A patch of protein surface crowded with aspartate and glutamate is awkward to bind, because each carboxylate that gives up water needs a polar partner in return. Acetoacetate decarboxylase from Actinomycetota presented such a site to a nanobody.

Target sequence: MTAVTPDPAYPVASFEAPAPYGYIYAGKSVSPPSGPPLVRRSAERDDVIEEWRAIARTLAARPDVVKATVYQAVLIPPIKGTPAWDVLLLVQTASPEAVPDVRSALPADELDADSVMAMRNPKRIGETERTMAGTFLFNHFTAPSPERGLAVWETLTGWYTVKTGIDNSTPLQPVGDGRFAVVNYVRLPCGPVRFLLLRQLARPSFWRFVRGRLTSHGMVSYPILAKVV

Starting nanobody: QVQLQESGGGLVQPGGSLRLSCAASGFTKDDSRDSWVRQAPGEGREWVSTIRIKKDRAYYADSVEGRFTIARDNVKNTLYLLMDSLKSDDTAVYYCARRVKPKRFRNSQYWGQGTQVTVSS

Predicted starting complex, target first:
Amino acid sequence: MTAVTPDPAYPVASFEAPAPYGYIYAGKSVSPPSGPPLVRRSAERDDVIEEWRAIARTLAARPDVVKATVYQAVLIPPIKGTPAWDVLLLVQTASPEAVPDVRSALPADELDADSVMAMRNPKRIGETERTMAGTFLFNHFTAPSPERGLAVWETLTGWYTVKTGIDNSTPLQPVGDGRFAVVNYVRLPCGPVRFLLLRQLARPSFWRFVRGRLTSHGMVSYPILAKVV
Amino acid sequence: QVQLQESGGGLVQPGGSLRLSCAASGFTKDDSRDSWVRQAPGEGREWVSTIRIKKDRAYYADSVEGRFTIARDNVKNTLYLLMDSLKSDDTAVYYCARRVKPKRFRNSQYWGQGTQVTVSS
């Protein structure tokens, strides 16, 4: 079993205390990209977005909900096994203890999500929601265990801050069984194509260090780049 | 197990009409998103129409809107495509597809084997 240790070239970021909130994360695949990774407009997806925005408004009226935000995916890389969710909902509850009551209040039949996950934030960098403008990354990681996923995330934080200019990261972990050990929630410093191509994929160190660490620890990442609607 | 079977294809003259059927069997609940997709010779698959049963909403590709109608009989568990004002460009193999809720970590989409529609003068 390979140990999870930082690389001196990319010192880990300064971590903040866990967010005091609980989270509920839902995704639905309506009209995912079928060729280029850019997500196309579709009347069906527009309808689902409006349905989810109405649900989000109702949830946000609850005293135990801080906010409920709907996202539309704009870019989904064509990775085998991607969840390919082009509509996302992130609900921030007043505390982790509020999650069960808020989860029970979700109108499951109306929402009709492909996946709904209760989650918590164990560790973070900066404030992902300092602004809701711009592009957000939901990066879904499979891992042998939730503990392994978080430990690897910690060692990657230095590369992302040094090389891409990211100043925030809010990893979310499921409060139970789930496919993904971590869903890393990040606000990007630039648009989705510029970030993906220029700040990440075009760098040889991304392939050597980031992809190398994921591979050596049995992890796969499935990013979805999205904007608030 | 689960199966989708199309029928109703055939040869028809331009301006004619056809009704395609897609019988579904082996599915446990009628909580699905059903679609028609077509493929002309030498071309990729082209989405034709989708119905969201629970929302009572239908969606159509621009190329068929106003001429085709998607419908579903929930009692018979049969999906239909009513095709009017057929054109030679509508010649293709027509497939029905059903997406059911993913049970764990993946979407589940099922396809029929297709039925040939030929529009020729």
């Amino acid at each position: 079993m390979t140990a999870v240790t930082p690389d001196p070239a990319y010192p880990v970021a300064s971590f903040e205390a866990p967010a005091p909130y609980g989270y509920i994360y839902a995704g639905k695949s309506v009209s995912p990209p079928s060729g280029p990774p850019l997500v196309r407009r579709s009347a069906e997806r527009d309808d689902v977005i409006e349905e989810w925005r109405a649900i989000a408004r109702t949830l946000a009226a609850r005293p135990d909900v801080v906010k409920a935000t709907v996202y539309q995916a704009v870019l989904i890389p064509p990775i085998k096994g991607t969840p390919a969710w082009d509509v996302l909902l992130l609900v921030q509850t007043a505390s982790p203890e509020a999650v069960p009551d808020v989860r029970s209040a979700l109108p499951a039949d109306e929402l009709d999500a492909d996946s709904v996950m209760a989650m918590r934030n164990p560790k973070r960098i900066g404030e992902t929601e300092r602004t809701m403008a711009g592009t957000f990354l939901f990066n879904h990681f499979t891992a042998p265990s939730p503990e392994r996923g978080l430990a690897v995330w910690e060692t990657l934080t230095g590369w992302y801050t040094v090389k891409t200019g990211i100043d925030n990261s809010t990893p979310l972990q499921p409060v139970g069984d789930g496919r993904f050990a971590v869903v890393n929630y990040v606000r990007l410093p630039c648009g989705p194509v510029r970030f993906l191509l220029l700040r990440q994929l075009a760098r040889p160190s991304f392939w050597r260090f980031v992809r190398g660490r994921l591979t050596s620890h049995g992890m796969v990442s499935y990013p979805i780049l999205a904007k608030v609607v | 197990q689960v199966q989708l079977q199309e029928s109703g294809g055939g040869l028809v003259q331009p301006g004619g009409s056809l009704r395609l059927s897609c019988a579904a069997s082996g599915f446990t609940k009628d909580d699905s998103r059903d679609s028609w997709v077509r493929q002309a010779p030498g071309e990729g698959r082209e989405w034709v129409s989708t119905i969201r049963i629970k929302k009572d909403r239908a969606y159509y590709a621009d190329s068929v809107e106003g001429r085709f109608t998607i419908a579903r009989d929930n009692v018979k568990n049969t999906l239909y495509l009513l095709m009017d004002s057929l054109k030679s460009d509508d010649t293709a193999v027509y497939y029905c597809a059903r997406r059911v809720k993913p049970k764990r970590f993946r979407n589940s989409q099922y396809w029929g084997q297709g039925t040939q529609v030929t529009v020729s003068s």

Every structure and outcome here reflects a computed view of the interface, not an experiment. Numbering runs sequentially along each chain, without an antibody scheme. Each step began from the incumbent, the best design up to that point.

## Step 1: Tyr59

Histidine was put in place of Tyr59, a CDR2 residue that lay against Ala43, Glu44 and Asp47 on a target helix and hydrogen-bonded to Asp47. The thing to know about this replacement is that it greatly weakened the predicted interaction. No reliable binding pose emerged, perhaps because the smaller ring could not both cover the helix and reach the aspartate.

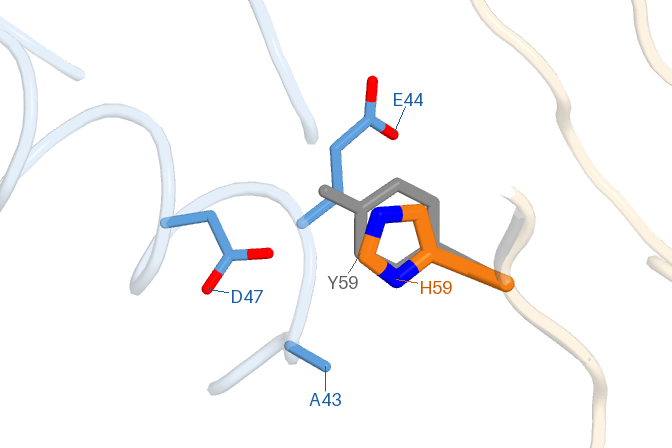
Histidine in place of Tyr59 beside target Ala43, Glu44 and Asp47, with the old side chain gray, the new one orange and target residues blue. In every panel, a dashed line is a polar contact in that particular model; only those that persist from model to model count as bonds in the text.

## Step 2: Phe105

Tyrosine went in place of CDR3's Phe105, which rested on target Gly178 and Arg179. With this change, the nanobody was predicted to bind about equally well, and phenylalanine stayed. The new ring still met Arg179, and its hydroxyl apparently added little.

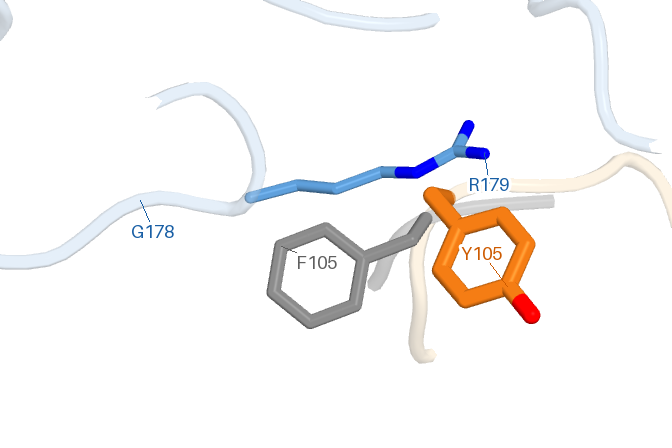
Tyrosine in place of Phe105, with target Gly178 and Arg179.

## Step 3: Lys55, Lys101 and Phe105

Serine went in place of Lys55, histidine in place of Lys101 and glutamate in place of Phe105. The lysines had formed salt bridges to target Glu51 and Asp112, respectively. The combination appeared highly detrimental to modelled binding and left the pose uncertain. Removing positive charges while adding a negative one probably suited the acidic surface poorly.

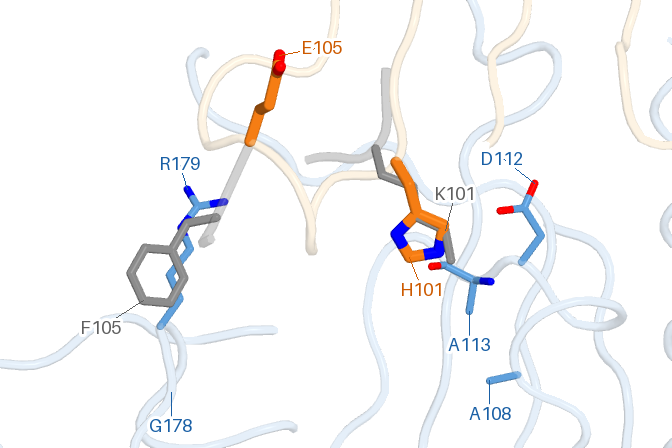
Histidine in place of Lys101 and glutamate in place of Phe105, with target Asp112, Gly178 and Arg179.

## Step 4: Lys54, Lys55 and Lys101

Arginines replaced Lys54 and Lys101, the partners of target Asp109 and Asp112, while glycine replaced Lys55, the partner of target Glu51. Together they sharply weakened the predicted interaction, and the nanobody could not be placed with confidence. Since arginine preserves charge, glycine was a plausible culprit, though it was never tested alone.

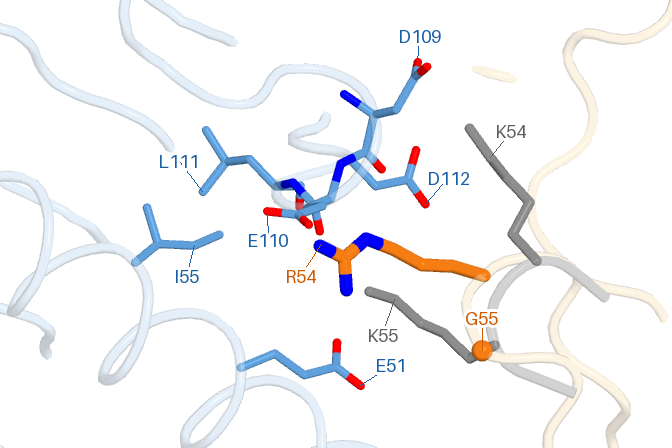
Arginine in place of Lys54 and glycine in place of Lys55, with target Glu51, Asp109 and Glu110.

## Step 5: Arg33, Arg52 and Tyr59

This step put isoleucine in place of Arg33, tyrosine in place of Arg52 and histidine in place of Tyr59. Arg33 had bonded to the target's Val30 backbone and Glu44, and Arg52 had paired with its Glu51. So altered, the nanobody was expected to bind far worse. No convincing complex formed. Histidine had been damaging by itself, so the cost of losing the arginines could not be separated out.

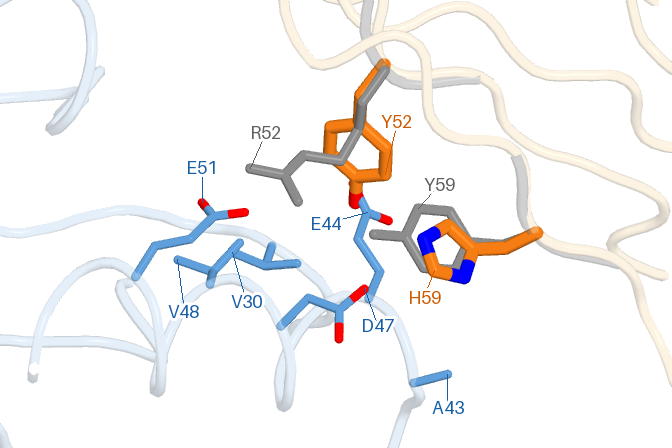
Tyrosine in place of Arg52 and histidine in place of Tyr59, with target Glu44, Asp47 and Glu51.

## Step 6: Arg104

Aspartate went in place of Arg104, a CDR3 residue with no lasting target contact. The charge reversal appeared beneficial to predicted binding, and this variant became the incumbent. The aspartate made no consistent contact either, so the contacts did not explain the gain.

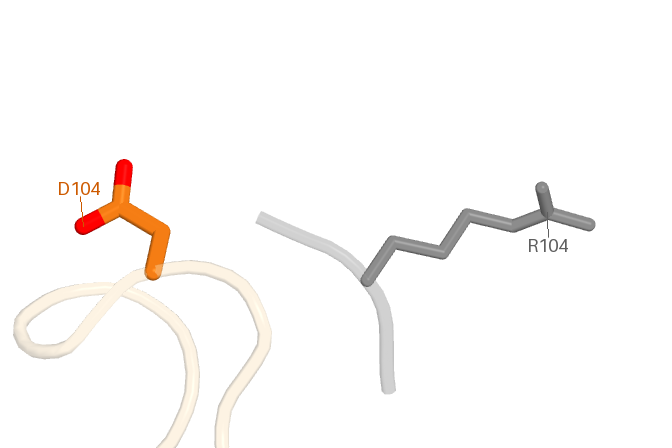
Aspartate in place of Arg104, with no target residue near enough to draw.

## Step 7: Arg99

Leucine was tried in place of Arg99, which hydrogen-bonded to the backbone of target Ser29. This weakened the computed interaction and was dropped. Leucine, whose side chain cannot donate a hydrogen bond, found no regular partner, and the pose shifted. The binder's Pro102 left target Asp114, while its Lys101 paired with that aspartate but approached target Lys28, possibly at an electrostatic cost.

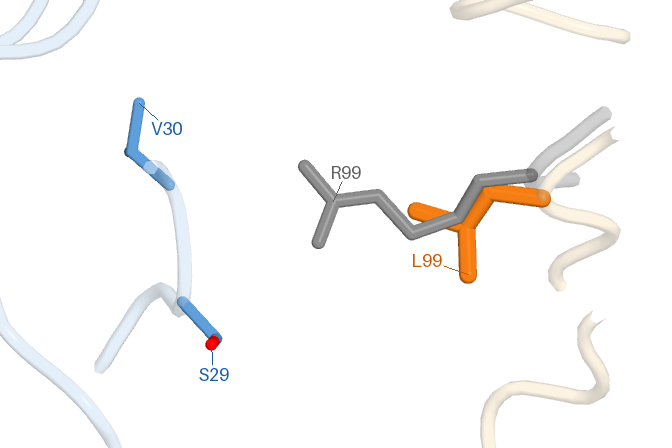
Leucine in place of Arg99, with target Ser29 and Val30.

## Step 8: Tyr59

Leucine went in place of Tyr59, which still covered target Ala43, Glu44 and Asp47. With leucine there, the nanobody was predicted to bind much worse and had no dependable pose. Hydrophobic bulk seemed a poor substitute for a flat ring tipped with a hydroxyl.

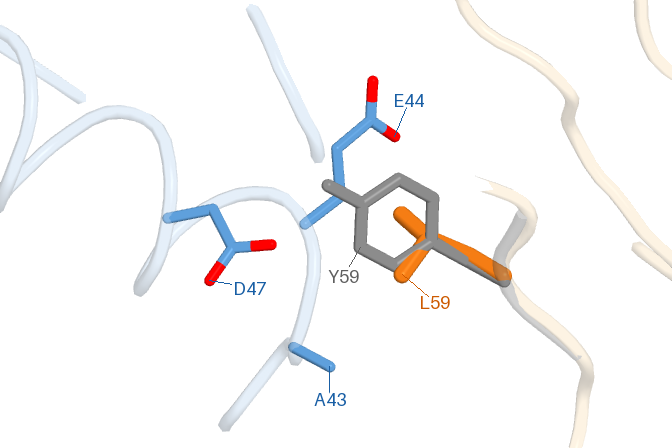
Leucine in place of Tyr59, with target Ala43, Glu44 and Asp47.

## Step 9: Thr50, Tyr59 and Phe105

Valine replaced Thr50, which grazed target Glu44. Phenylalanine replaced Tyr59, and tyrosine replaced Phe105, by then without a stable contact. The trio appeared severely detrimental to modelled binding, with no trustworthy pose. Losing the hydrogen bond to target Asp47 was a likely cause, although the other replacements may have contributed.

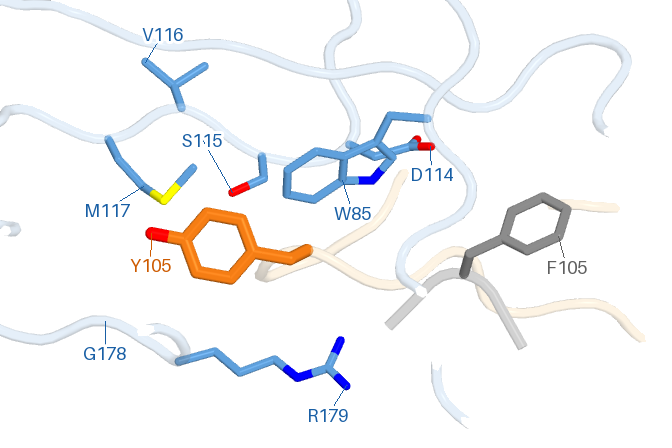
Tyrosine in place of Phe105, with target Asp114, Val116 and Arg179.

## Step 10: Arg106

Glycine went in place of Arg106, which had no steady partner on the target. The effect was to weaken the predicted interaction, so arginine stayed. Glycine merely brushed target Asp114. The contacts offered no explanation, though glycine may have loosened the loop.

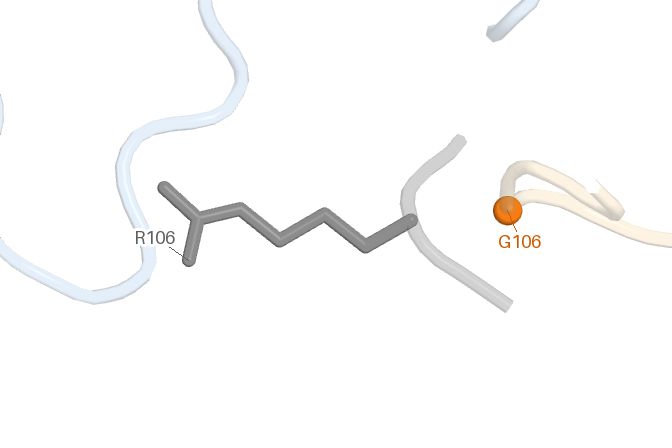
Glycine in place of Arg106, with no target residue close enough to show.

## Step 11: Lys54, Lys101 and Asn107

Arginines went in place of Lys54 and Lys101, which now only skimmed target Asp109 and Asp112, and alanine in place of Asn107, which lacked a persistent contact. With these changes, the nanobody was expected to bind better, and all three were kept.

Arg54 lay against target Asp109, Arg101 formed a salt bridge to it, and Ala107 settled on target Asp114. The binder's Phe105 also reached target Val116, while its Arg52 neared the like charge of target Lys28. Arginine's reach and alanine's compactness may both have helped. The result also cast more suspicion on the glycine in step 4.

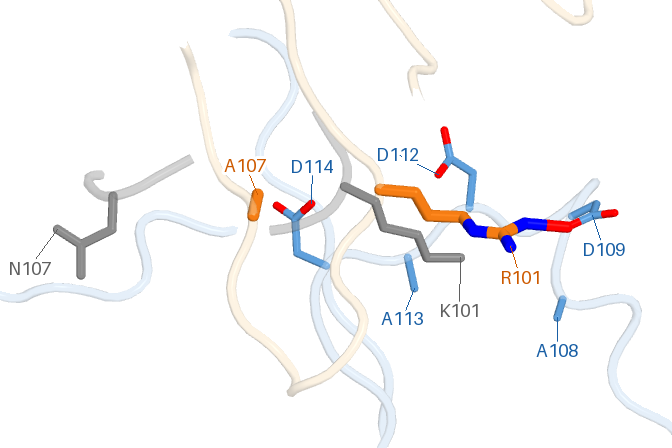
Arginine in place of Lys101 and alanine in place of Asn107, with target Asp109, Asp112 and Asp114.

## Step 12: Ser32, Arg52 and Arg99

Lysine replaced Ser32, histidine replaced Arg52 and glycine replaced Arg99. Ser32 had lightly touched target Asp112, Arg52 had bridged to target Glu51, and Arg99 to target Asp112 and Asp114. The set appeared very harmful to computed binding and yielded no credible pose. The added lysine presumably could not repay the lost salt bridges.

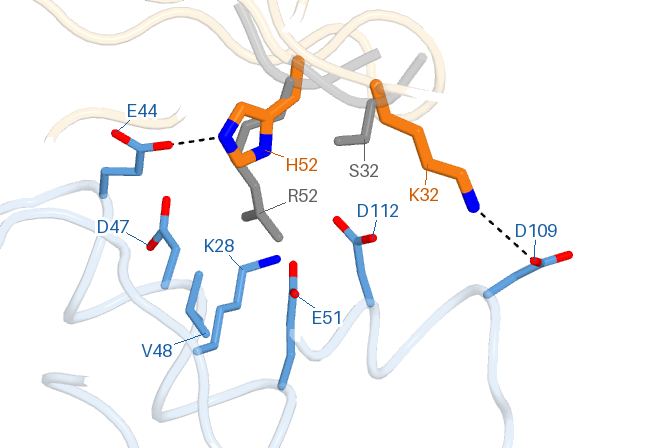
Histidine in place of Arg52 and lysine in place of Ser32, with target Glu44, Glu51 and Asp112.

## Step 13: Arg57, Tyr59 and Ala107

Serine went in place of Arg57 and asparagine in place of Tyr59, both partners of target Asp47, with isoleucine in place of Ala107, next to target Asp114. These replacements greatly weakened the modelled interaction, leaving the pose unresolved. The shorter side chains probably fell short of Asp47, and isoleucine may have been too bulky.

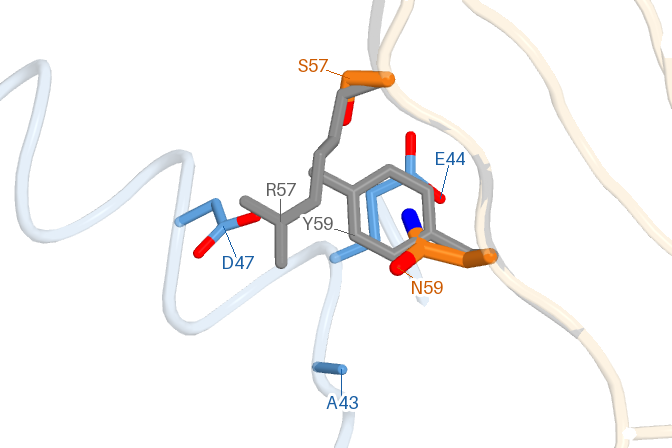
Asparagine in place of Tyr59 and serine in place of Arg57, with target Ala43, Glu44 and Asp47.

## Step 14: Thr50, Arg52 and Tyr59

Lysine replaced Thr50, glycine replaced Arg52 and arginine replaced Tyr59. All three old residues had touched target Glu44, the threonine only faintly. Once these changes were made, the nanobody was predicted to bind far worse, without a clear pose. Positive charge had increased, which suggested that charge could not stand in for fit.

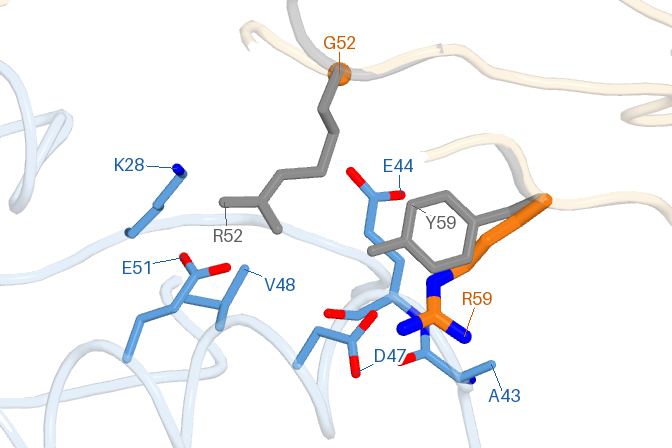
Arginine in place of Tyr59 and glycine in place of Arg52, with target Glu44, Asp47 and Glu51.

## Step 15: Ser32

Threonine went in place of CDR1's Ser32, which just reached target Asp112. It appeared beneficial to predicted binding and joined the incumbent. Threonine sat against Asp112, probably helped by its extra methyl group. The binder's Ala107 gained a backbone-to-backbone hydrogen bond with target Asp114, while its Phe105 lost contact with target Ser115.

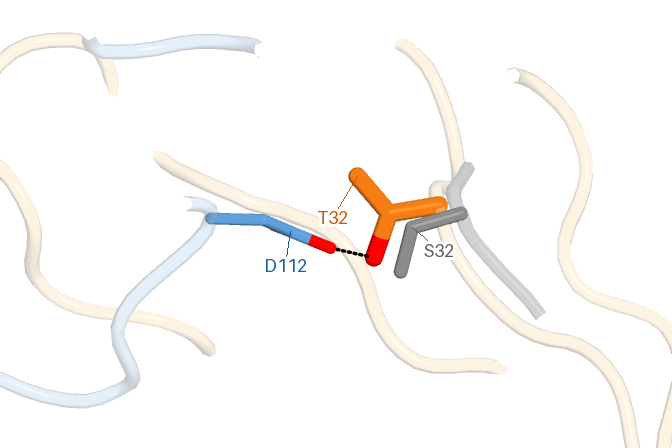
Threonine in place of Ser32, with target Asp112.

## Step 16: Arg99

Lysine went in place of Arg99, which formed salt bridges to target Asp112 and Asp114 and hydrogen bonds to the target backbone at Asp112 and Ala113. The thing to know is that this weakened the predicted interaction, so arginine stayed. Lysine kept the Asp114 bridge, remained near target Lys28 and bonded to the target's Ser29 backbone, but lost Asp112 and Ala113. Its amine apparently could not span what the broad guanidinium group had.

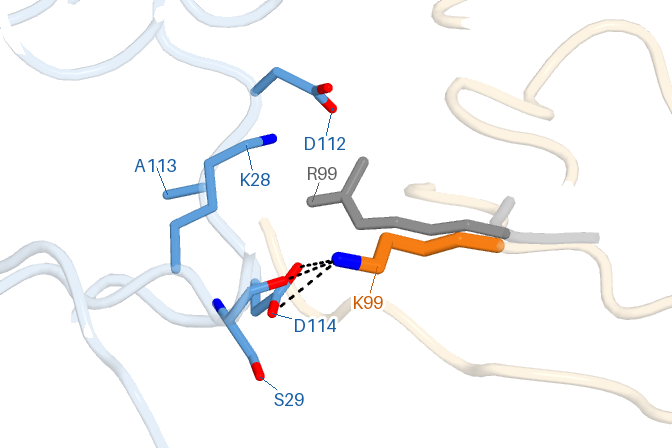
Lysine in place of Arg99, with target Lys28, Ser29, Asp112, Ala113 and Asp114.

## Step 17: Arg99, Phe105 and Arg106

Lysine in place of Arg99 was combined with tyrosine in place of Phe105 and glycine in place of Arg106. Arg99 held the network just described, Phe105 had no regular contact, and Arg106 grazed target Asp114 and Arg179. With all three made, the nanobody was expected to bind better, and it became the incumbent.

Lys99 again engaged target Ser29 and Asp114. Tyr105 nestled against target Ala108, Ala113 and Val116, and the Gly106 backbone hydrogen-bonded to the target's at Ala113 and Asp114. The binder's Asp104 reached target Ala108, although Thr32 lost its packing and Ala107 its backbone bond. None of the three replacements had helped alone, albeit two were tried on earlier incumbents. They may have cooperated, with glycine letting the loop lie close enough to seat the ring.

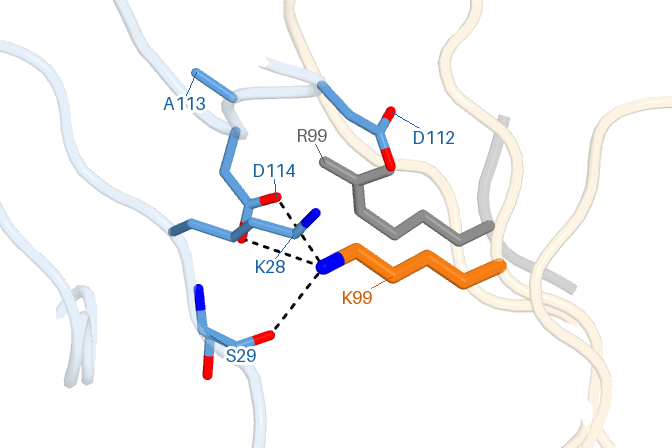
Lysine in place of Arg99, shown among target Lys28, Ser29 and Asp112 to Asp114.

## The resulting design

The design from step 17 was the best overall, predicted to bind far better than the start. It carried Thr32, Arg54, Lys99, Arg101, Asp104, Tyr105, Gly106 and Ala107.

Final nanobody: QVQLQESGGGLVQPGGSLRLSCAASGFTKDDTRDSWVRQAPGEGREWVSTIRIRKDRAYYADSVEGRFTIARDNVKNTLYLLMDSLKSDDTAVYYCARKVRPKDYGASQYWGQGTQVTVSS

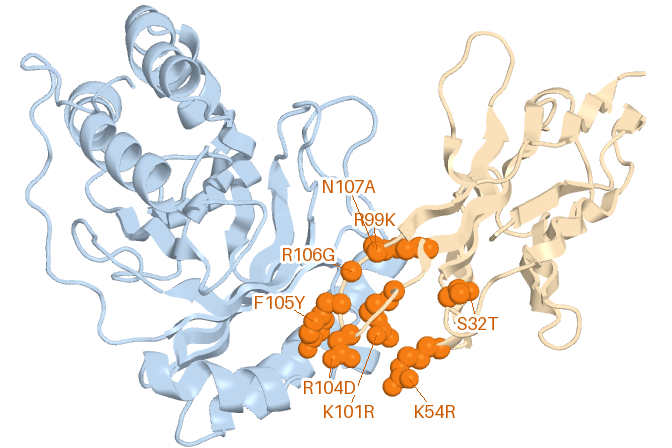
The final complex, with the target pale blue, the nanobody pale orange and side chains that differ from the start as orange spheres.

## What the target wanted

The predictions favored well-placed positive side chains. The binder's Arg33, Arg52, Lys55 and Arg57 served the target helix bearing Glu44, Asp47 and Glu51, while its Arg54, Lys99 and Arg101 met the target's acidic stretch from Asp109 to Asp114. They favored tyrosine at binder position 59, where every variant lacking it fared far worse. In CDR3, they favored Tyr105 on the target's small hydrophobic patch, followed by compact Gly106 and Ala107, with lysine at 99 and glycine at 106 helping only as part of that combination.

The changes to avoid, by the same predictions, were replacing Tyr59, trading salt-bridging residues for short or uncharged ones, and adding positive charge at the expense of fit.